Student: The target is lactoylglutathione lyase from Weissella, and the starting design is a 92-residue minibinder.

Target: MRVRKFSPLTIPVQNVERATRFYREVFDLPTTFGANESRQLSFHEEDIFFDENGEETTTVEVIVRDHQETVENHLLNYYVKQAEPMTVDADGRHVIFHLVDFEGNKIKVIANK

Starting binder: MVRVRLFERGKPDPEEVDLDPAMSDQDLMWALTSLSFALPMTREVRFRFFRFAKRIVREMARHGESAVLGLSWRSPDGRYTARVVPPGAPAQ

A model of the two together, with the target as the first chain:
Amino acid sequence: MRVRKFSPLTIPVQNVERATRFYREVFDLPTTFGANESRQLSFHEEDIFFDENGEETTTVEVIVRDHQETVENHLLNYYVKQAEPMTVDADGRHVIFHLVDFEGNKIKVIANK
Amino acid sequence: MVRVRLFERGKPDPEEVDLDPAMSDQDLMWALTSLSFALPMTREVRFRFFRFAKRIVREMARHGESAVLGLSWRSPDGRYTARVVPPGAPAQ
Repeated sequence: MRVRKFSPLTIPVQNVERATRFYREVFDLPTTFGANESRQLSFHEEDIFFDENGEETTTVEVIVRDHQETVENHLLNYYVKQAEPMTVDADGRHVIFHLVDFEGNKIKVIANK
Repeated sequence: MVRVRLFERGKPDPEEVDLDPAMSDQDLMWALTSLSFALPMTREVRFRFFRFAKRIVREMARHGESAVLGLSWRSPDGRYTARVVPPGAPAQ
């Protein structure tokens, strides 16, 4: 996916390497340059950190430049679990995919209709 | 139901998942994806492991658990092995 916005930059997880691979592969996010490349990702010169000490799940919000069909095909290719059916945003111009990662964090992917 | 233990060469502890022929295709694929993403498998190796695991579920549904216990899989590069064990088997 072509990510435009990603928040939060800290995600609570039990298995850091699994989470890093999931977000890297599903969202096409580059690894962080340097000593901990398998455990951190980069977005707009900020680090996305996977916190193995986090206890409560969070909701990740991802805004992508892609259209609905492109996102649907990509999610199918990675067998990404949908927590709820896709919804249309109130403006009628965007769709929201309601996903979950392997840790139980919810992910809202906002794409163009 | 059976347990699949997935070993990486050089690591003492396997990743484990329980497979049940009553699982939906969605739940099966999610469980296998979760298990494989815990290891640095390439996409190709991951896909071959999925074929093995799906075969295990199919054979278990047809012929029962005893037909699949002790079956194993090895990745083409020899880096990964999988074994089918009873679900009560010790993790170590």

Where is the site?

Tutor: It includes the target's aromatic F22, Y78, Y79 and F102, along with its charged R18, R21, E25 and K81. The binder meets it mainly through helices 1 and 2. All structures and changes in binding here come from computation, not experiment.

Student: What does the first round, K11R+S34A+R74E, do?

Tutor: It is favored by the calculation and becomes the current lead. In helix 1, S34A gives up a hydrogen bond to target R18 but stays against target F102, which may suit a nonpolar methyl group. Loop position 11 and strand position 74 make no lasting target contact before or after. No single mutation can be credited.

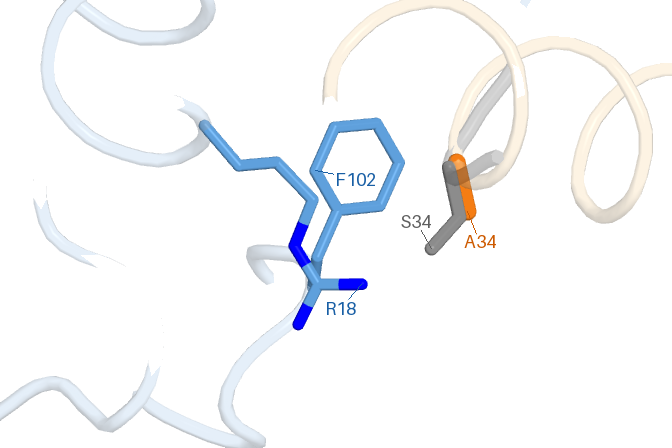
S34A near target R18 and F102, with the old side chain gray, the new one orange and target residues blue. These views use one predicted model apiece and draw its polar contacts as dashes; the description keeps to bonds found in a majority of the models.

Student: Building on that, what about E16Q+W30H+A34S?

Tutor: The combination is predicted to destabilize the complex. W30, in helix 1, lies against target F22, V80, K81, V100, D101 and F102. The smaller histidine keeps only K81 and F102, adding a hydrogen bond to the target's Y79 backbone. S34 regains its bond to target R18, and strand position 16 stays outside the interface. The added bonds apparently cannot replace the lost packing.

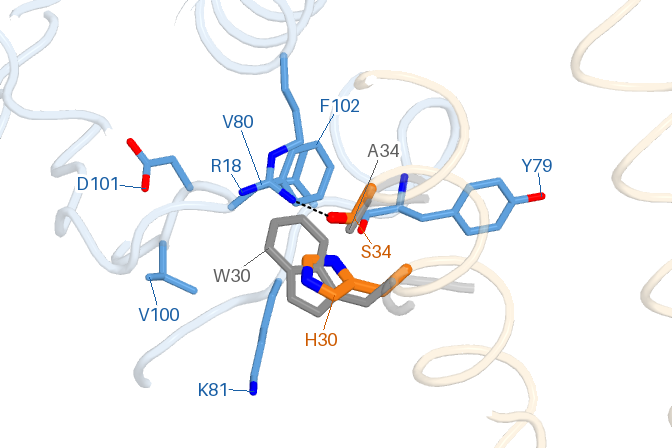
W30H and A34S with target residues including R18, Y79, K81 and F102.

Student: And D20S, in a loop?

Tutor: Predicted binding is essentially unchanged, so the mutation is not kept. Neither aspartate nor serine engages the target there.

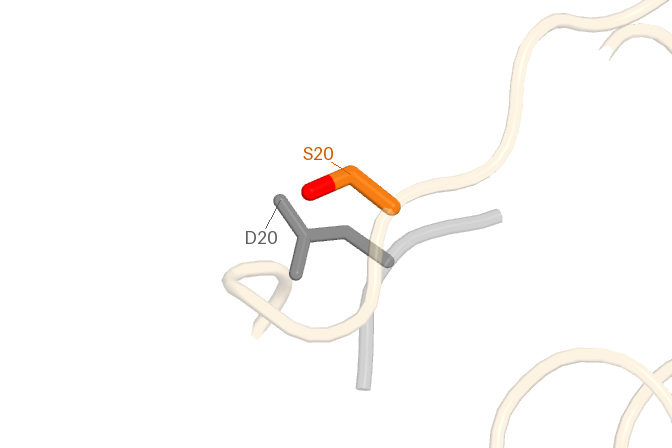
D20S, with no target residue near enough to show.

Student: How does T33F+R46K+F50I fare?

Tutor: The calculation disfavors it. In helix 1, F33 keeps threonine's contact with target F102 and also reaches Y78 and Y79. In helix 2, K46 preserves the salt bridge to target E25, but I50 loses the phenylalanine's contact with target Y79, which binder F47 now touches. Losing that ring or crowding position 33 could be responsible.

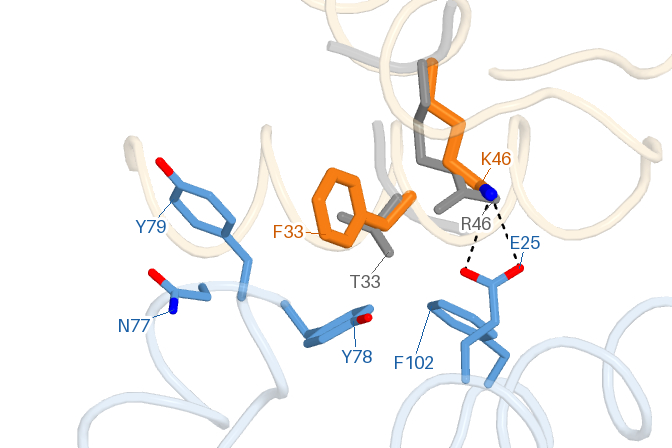
T33F and R46K with target E25, N77, Y78, Y79 and F102.

Student: What happens with W30H alone?

Tutor: It is disfavored by the calculation. Of the target patch that tryptophan covered, histidine reaches just K81 and F102. With the mutation isolated, the loss of the broad indole surface is a likely cause.

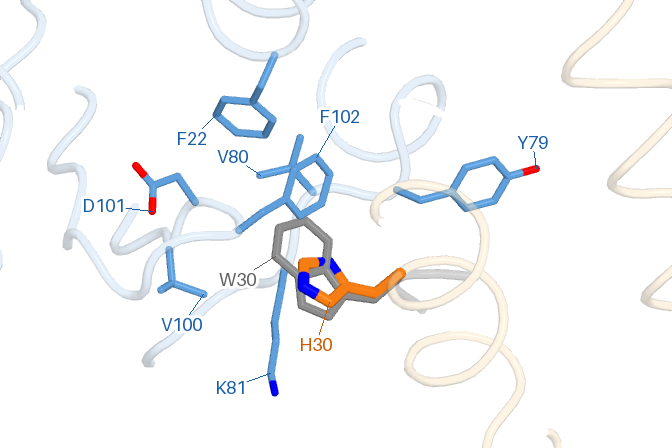
W30H amid target residues including F22, K81 and F102.

Student: And W30E?

Tutor: That is predicted to destabilize the complex greatly. Glutamate touches only target K81, without forming a salt bridge, and a new contact between binder F37 and target Y78 does not compensate. A small, charged group probably replaces tryptophan even less well than histidine's ring does.

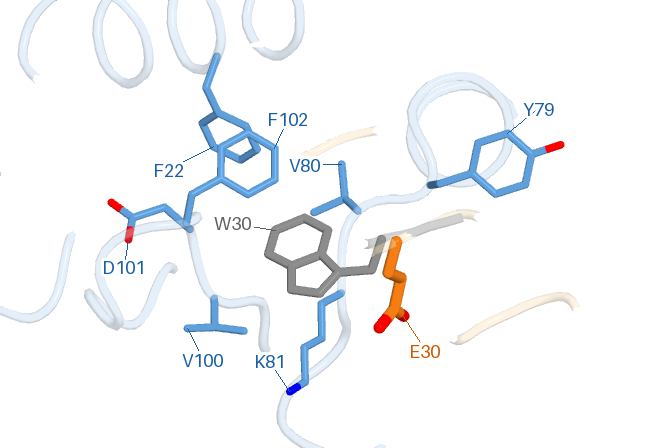
W30E with target residues including K81, D101 and F102.

Student: What does P40K do in the loop after helix 1?

Tutor: The calculation disfavors it. Proline rested against target R21, whereas lysine forms a salt bridge with target E17. Other contacts appear, including hydrogen bonds from binder Q26 and M41, but binder F37 loses its backbone bond to target R21, and binder R46 its salt bridge to target E25. The rearrangement seems to cost more than it gains.

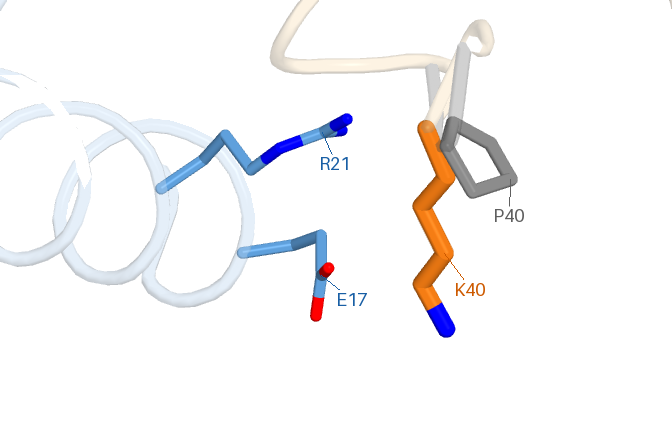
P40K beside target E17 and R21.

Student: What comes of D13V+W30H+K54R?

Tutor: It is strongly disfavored, and no reliable bound arrangement emerges. Neither loop residue D13 nor K54 in helix 2 has a steady target contact in the current lead. The contacts therefore do not explain why this fares worse than W30H alone.

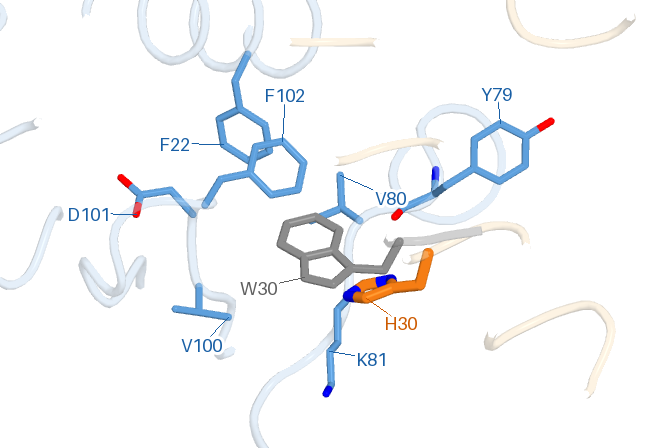
W30H near target residues including V80, K81 and V100.

Student: How about M29Y+A34V+L39Q?

Tutor: A large destabilization is predicted, with the binder's placement uncertain. In the current lead, helix 1 sets M29 against target Y79 and A34 against target F102, while loop residue L39 only grazes target R21. Bulkier side chains on the helix may fit poorly, but the effects cannot be separated.

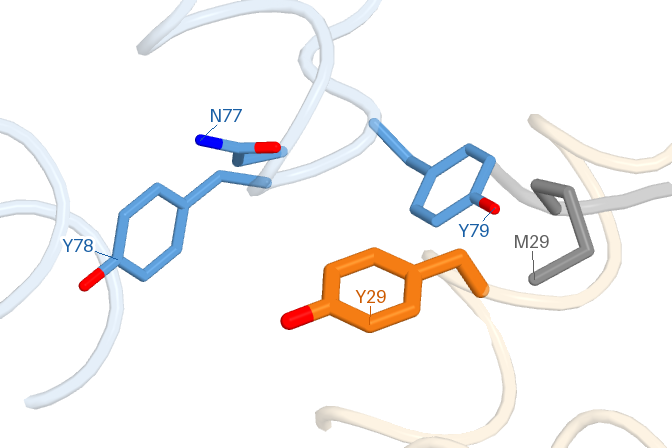
M29Y beside target N77, Y78 and Y79.

Student: What about F37K, in helix 1?

Tutor: The calculation strongly disfavors it. F37 nestles among target R21, F22, E25 and F102, and its backbone hydrogen-bonds to R21. Lysine gives no dependable model of the complex, plausibly because a flexible, charged chain cannot replace a ring among aromatic neighbors.

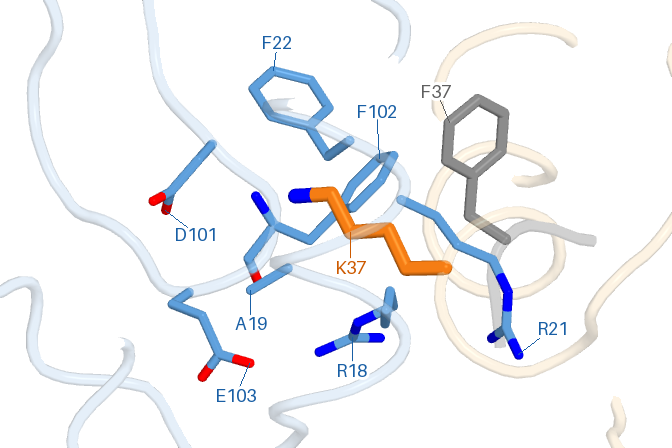
F37K overlaid on the current lead's pose, near target R21, F22 and F102.

Student: And the round with M29Y+A34P+L39Q?

Tutor: It is predicted to destabilize the complex severely. The binder cannot be placed reliably, so the fate of its contacts with target Y79 and F102 is unknown. Proline lacks the backbone NH a helix uses and may distort helix 1, but the valine version also fared badly, so the shared M29Y+L39Q could be responsible.

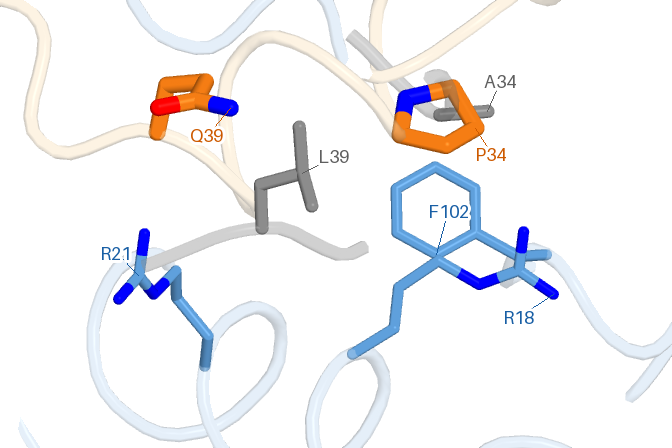
A34P and L39Q with target R18, R21 and F102.

Student: How does F37R compare with the current lead?

Tutor: It is heavily disfavored, leaving no trustworthy bound structure. Arginine has a flat end group and could in principle pair with target E25, but that apparently cannot replace phenylalanine's packing against target F22 and F102.

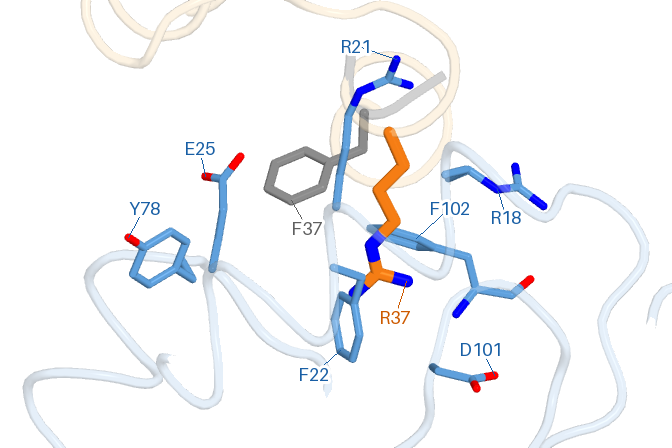
F37R superimposed on the current lead's pose, near target F22, E25 and F102.

Student: And the opposite charge, F37E?

Tutor: It too is strongly disfavored, with no settled placement. Although target R18 and R21 are nearby, acid does no better than base, suggesting that this spot needs nonpolar surface.

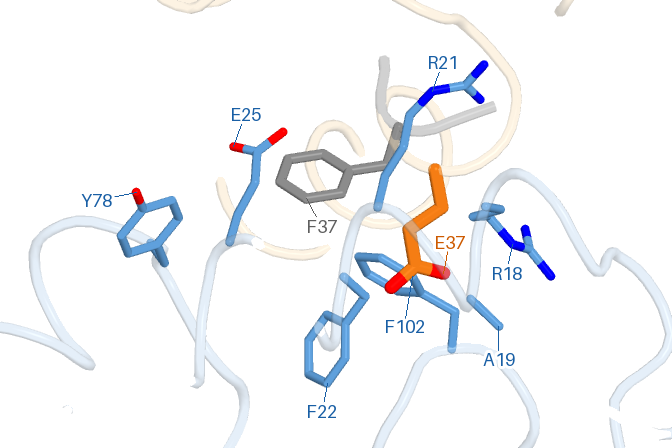
F37E laid over the current lead's pose, near target R18, R21 and F22.

Student: What does F37R+R46V+F50M give?

Tutor: A large predicted destabilization, and no clear docking. Besides replacing F37, it removes the charge that paired with target E25 and the ring that met target Y79. F37R alone is already very damaging, so this says little about the helix 2 mutations.

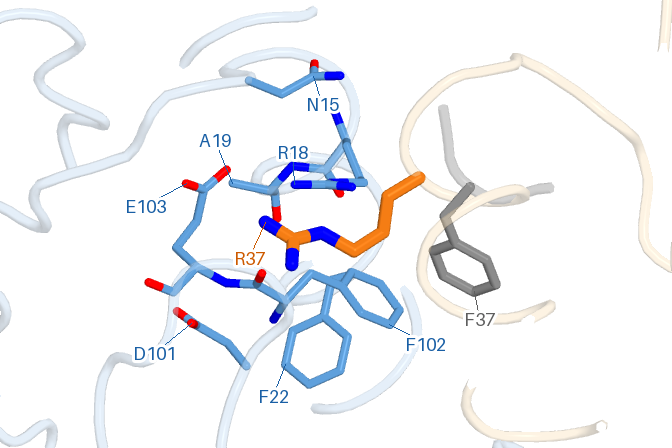
F37R mapped onto the current lead's pose, near target R18, F22 and F102.

Student: What about A38K+R46Y+F50L?

Tutor: The calculation disfavors it strongly. In helix 1, A38 only brushed target N15, R18 and R21, while lysine presses against R18, bringing like charges together. Y46 and L50 lose the contacts with target E25 and Y79. Binder P40 also leaves target R21, though binder F37 and L39 gain contacts. Both repulsion and lost support from helix 2 may contribute.

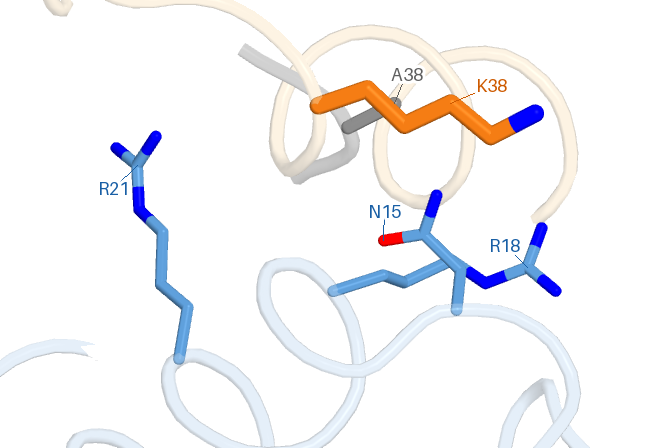
A38K beside target N15, R18 and R21.

Student: And W30Q+A38Y+F50Y?

Tutor: It is predicted to destabilize the complex greatly, and the new contacts cannot be read with confidence. It removes tryptophan's broad ring, adds bulk near target R18 and puts a hydroxyl on the ring that met target Y79. Earlier rounds make W30Q a suspect, without clearing the others.

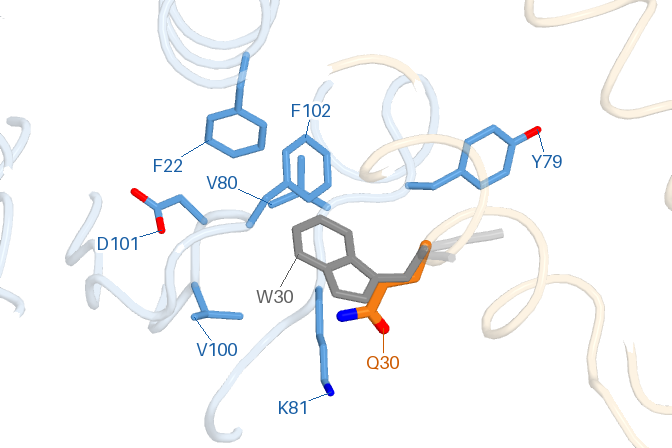
W30Q overlaid on the current lead's pose, near target F22, K81 and F102.

Student: What does F37A do?

Tutor: It is strongly disfavored, with no convincing bound arrangement. Alanine is uncharged and suits helices, so simply losing the ring against target F22 and F102 seems enough to explain the result.

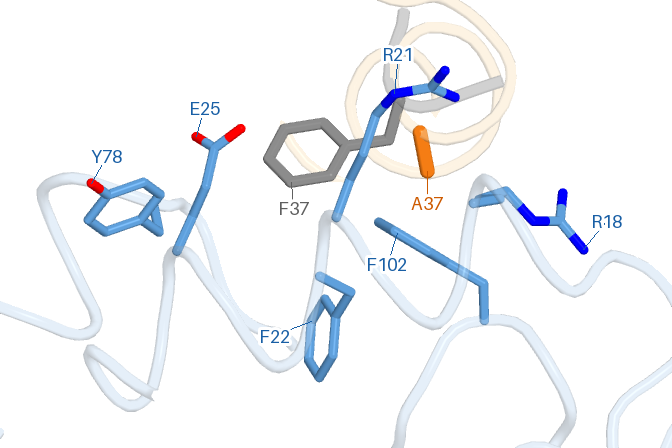
F37A superimposed on the current lead's pose, near target R21, F22 and F102.

Student: And F37W?

Tutor: The calculation disfavors it, though less than the other replacements there. Tryptophan keeps phenylalanine's contacts and adds target R18. However, binder P40 loses target R21, while binder R46 loses its salt bridge to target E25 and sits near the like-charged R21. An aromatic ring seems to suit the spot, but the larger one may displace its neighbors.

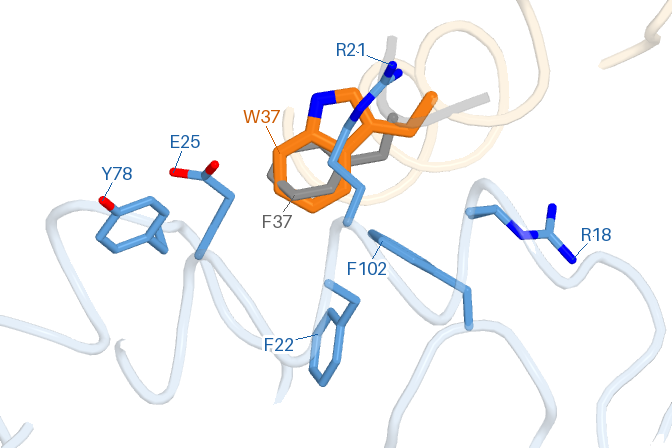
F37W among target R18, R21, F22, E25, Y78 and F102.

Student: How does T33V fare?

Tutor: It is predicted to stabilize the complex greatly and becomes the current lead. Valine swaps threonine's hydroxyl for a methyl and still touches target F102. A nonpolar group of similar size probably suits that ring, without the bulk of the earlier phenylalanine. Elsewhere, binder D27 gains a salt bridge with target K81, binder W30 trades target V100 for Y79, and binder F37 reaches target Y78.

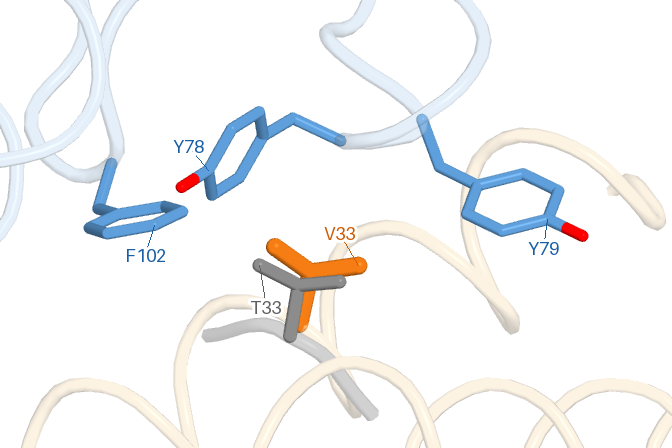
T33V beside target Y78, Y79 and F102.

Student: Which design is best overall?

Tutor: The one carrying K11R+T33V+S34A+R74E, which the calculation strongly favors over the start.

Final binder: MVRVRLFERGRPDPEEVDLDPAMSDQDLMWALVALSFALPMTREVRFRFFRFAKRIVREMARHGESAVLGLSWESPDGRYTARVVPPGAPAQ

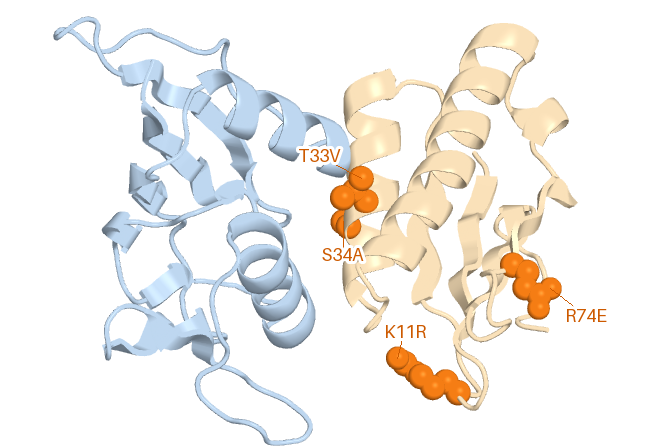
The final complex, with the target pale blue, the binder pale orange and side chains that differ from the start as orange spheres.

Student: So what does this target want from a binder?

Tutor: The predictions favor a nonpolar face on helix 1, with W30 and F37 against target F22 and F102 and a compact V33 between them. Single mutations support those choices. Binder A34 and M29 complete the face, though their roles are not isolated.

Around that core, the favored design keeps P40 against target R21, sets F47 and F50 against the target's Y78 and Y79 region, and pairs binder D27, R43 and R46 with target K81, D28 and E25, respectively.

The predictions argue against smaller or charged side chains at binder positions 30 and 37, a larger ring at 37, and lysine at 40. Less certainly, since those mutations came in groups, they discourage bulk or positive charge at 38 and giving up the contacts at 46 and 50.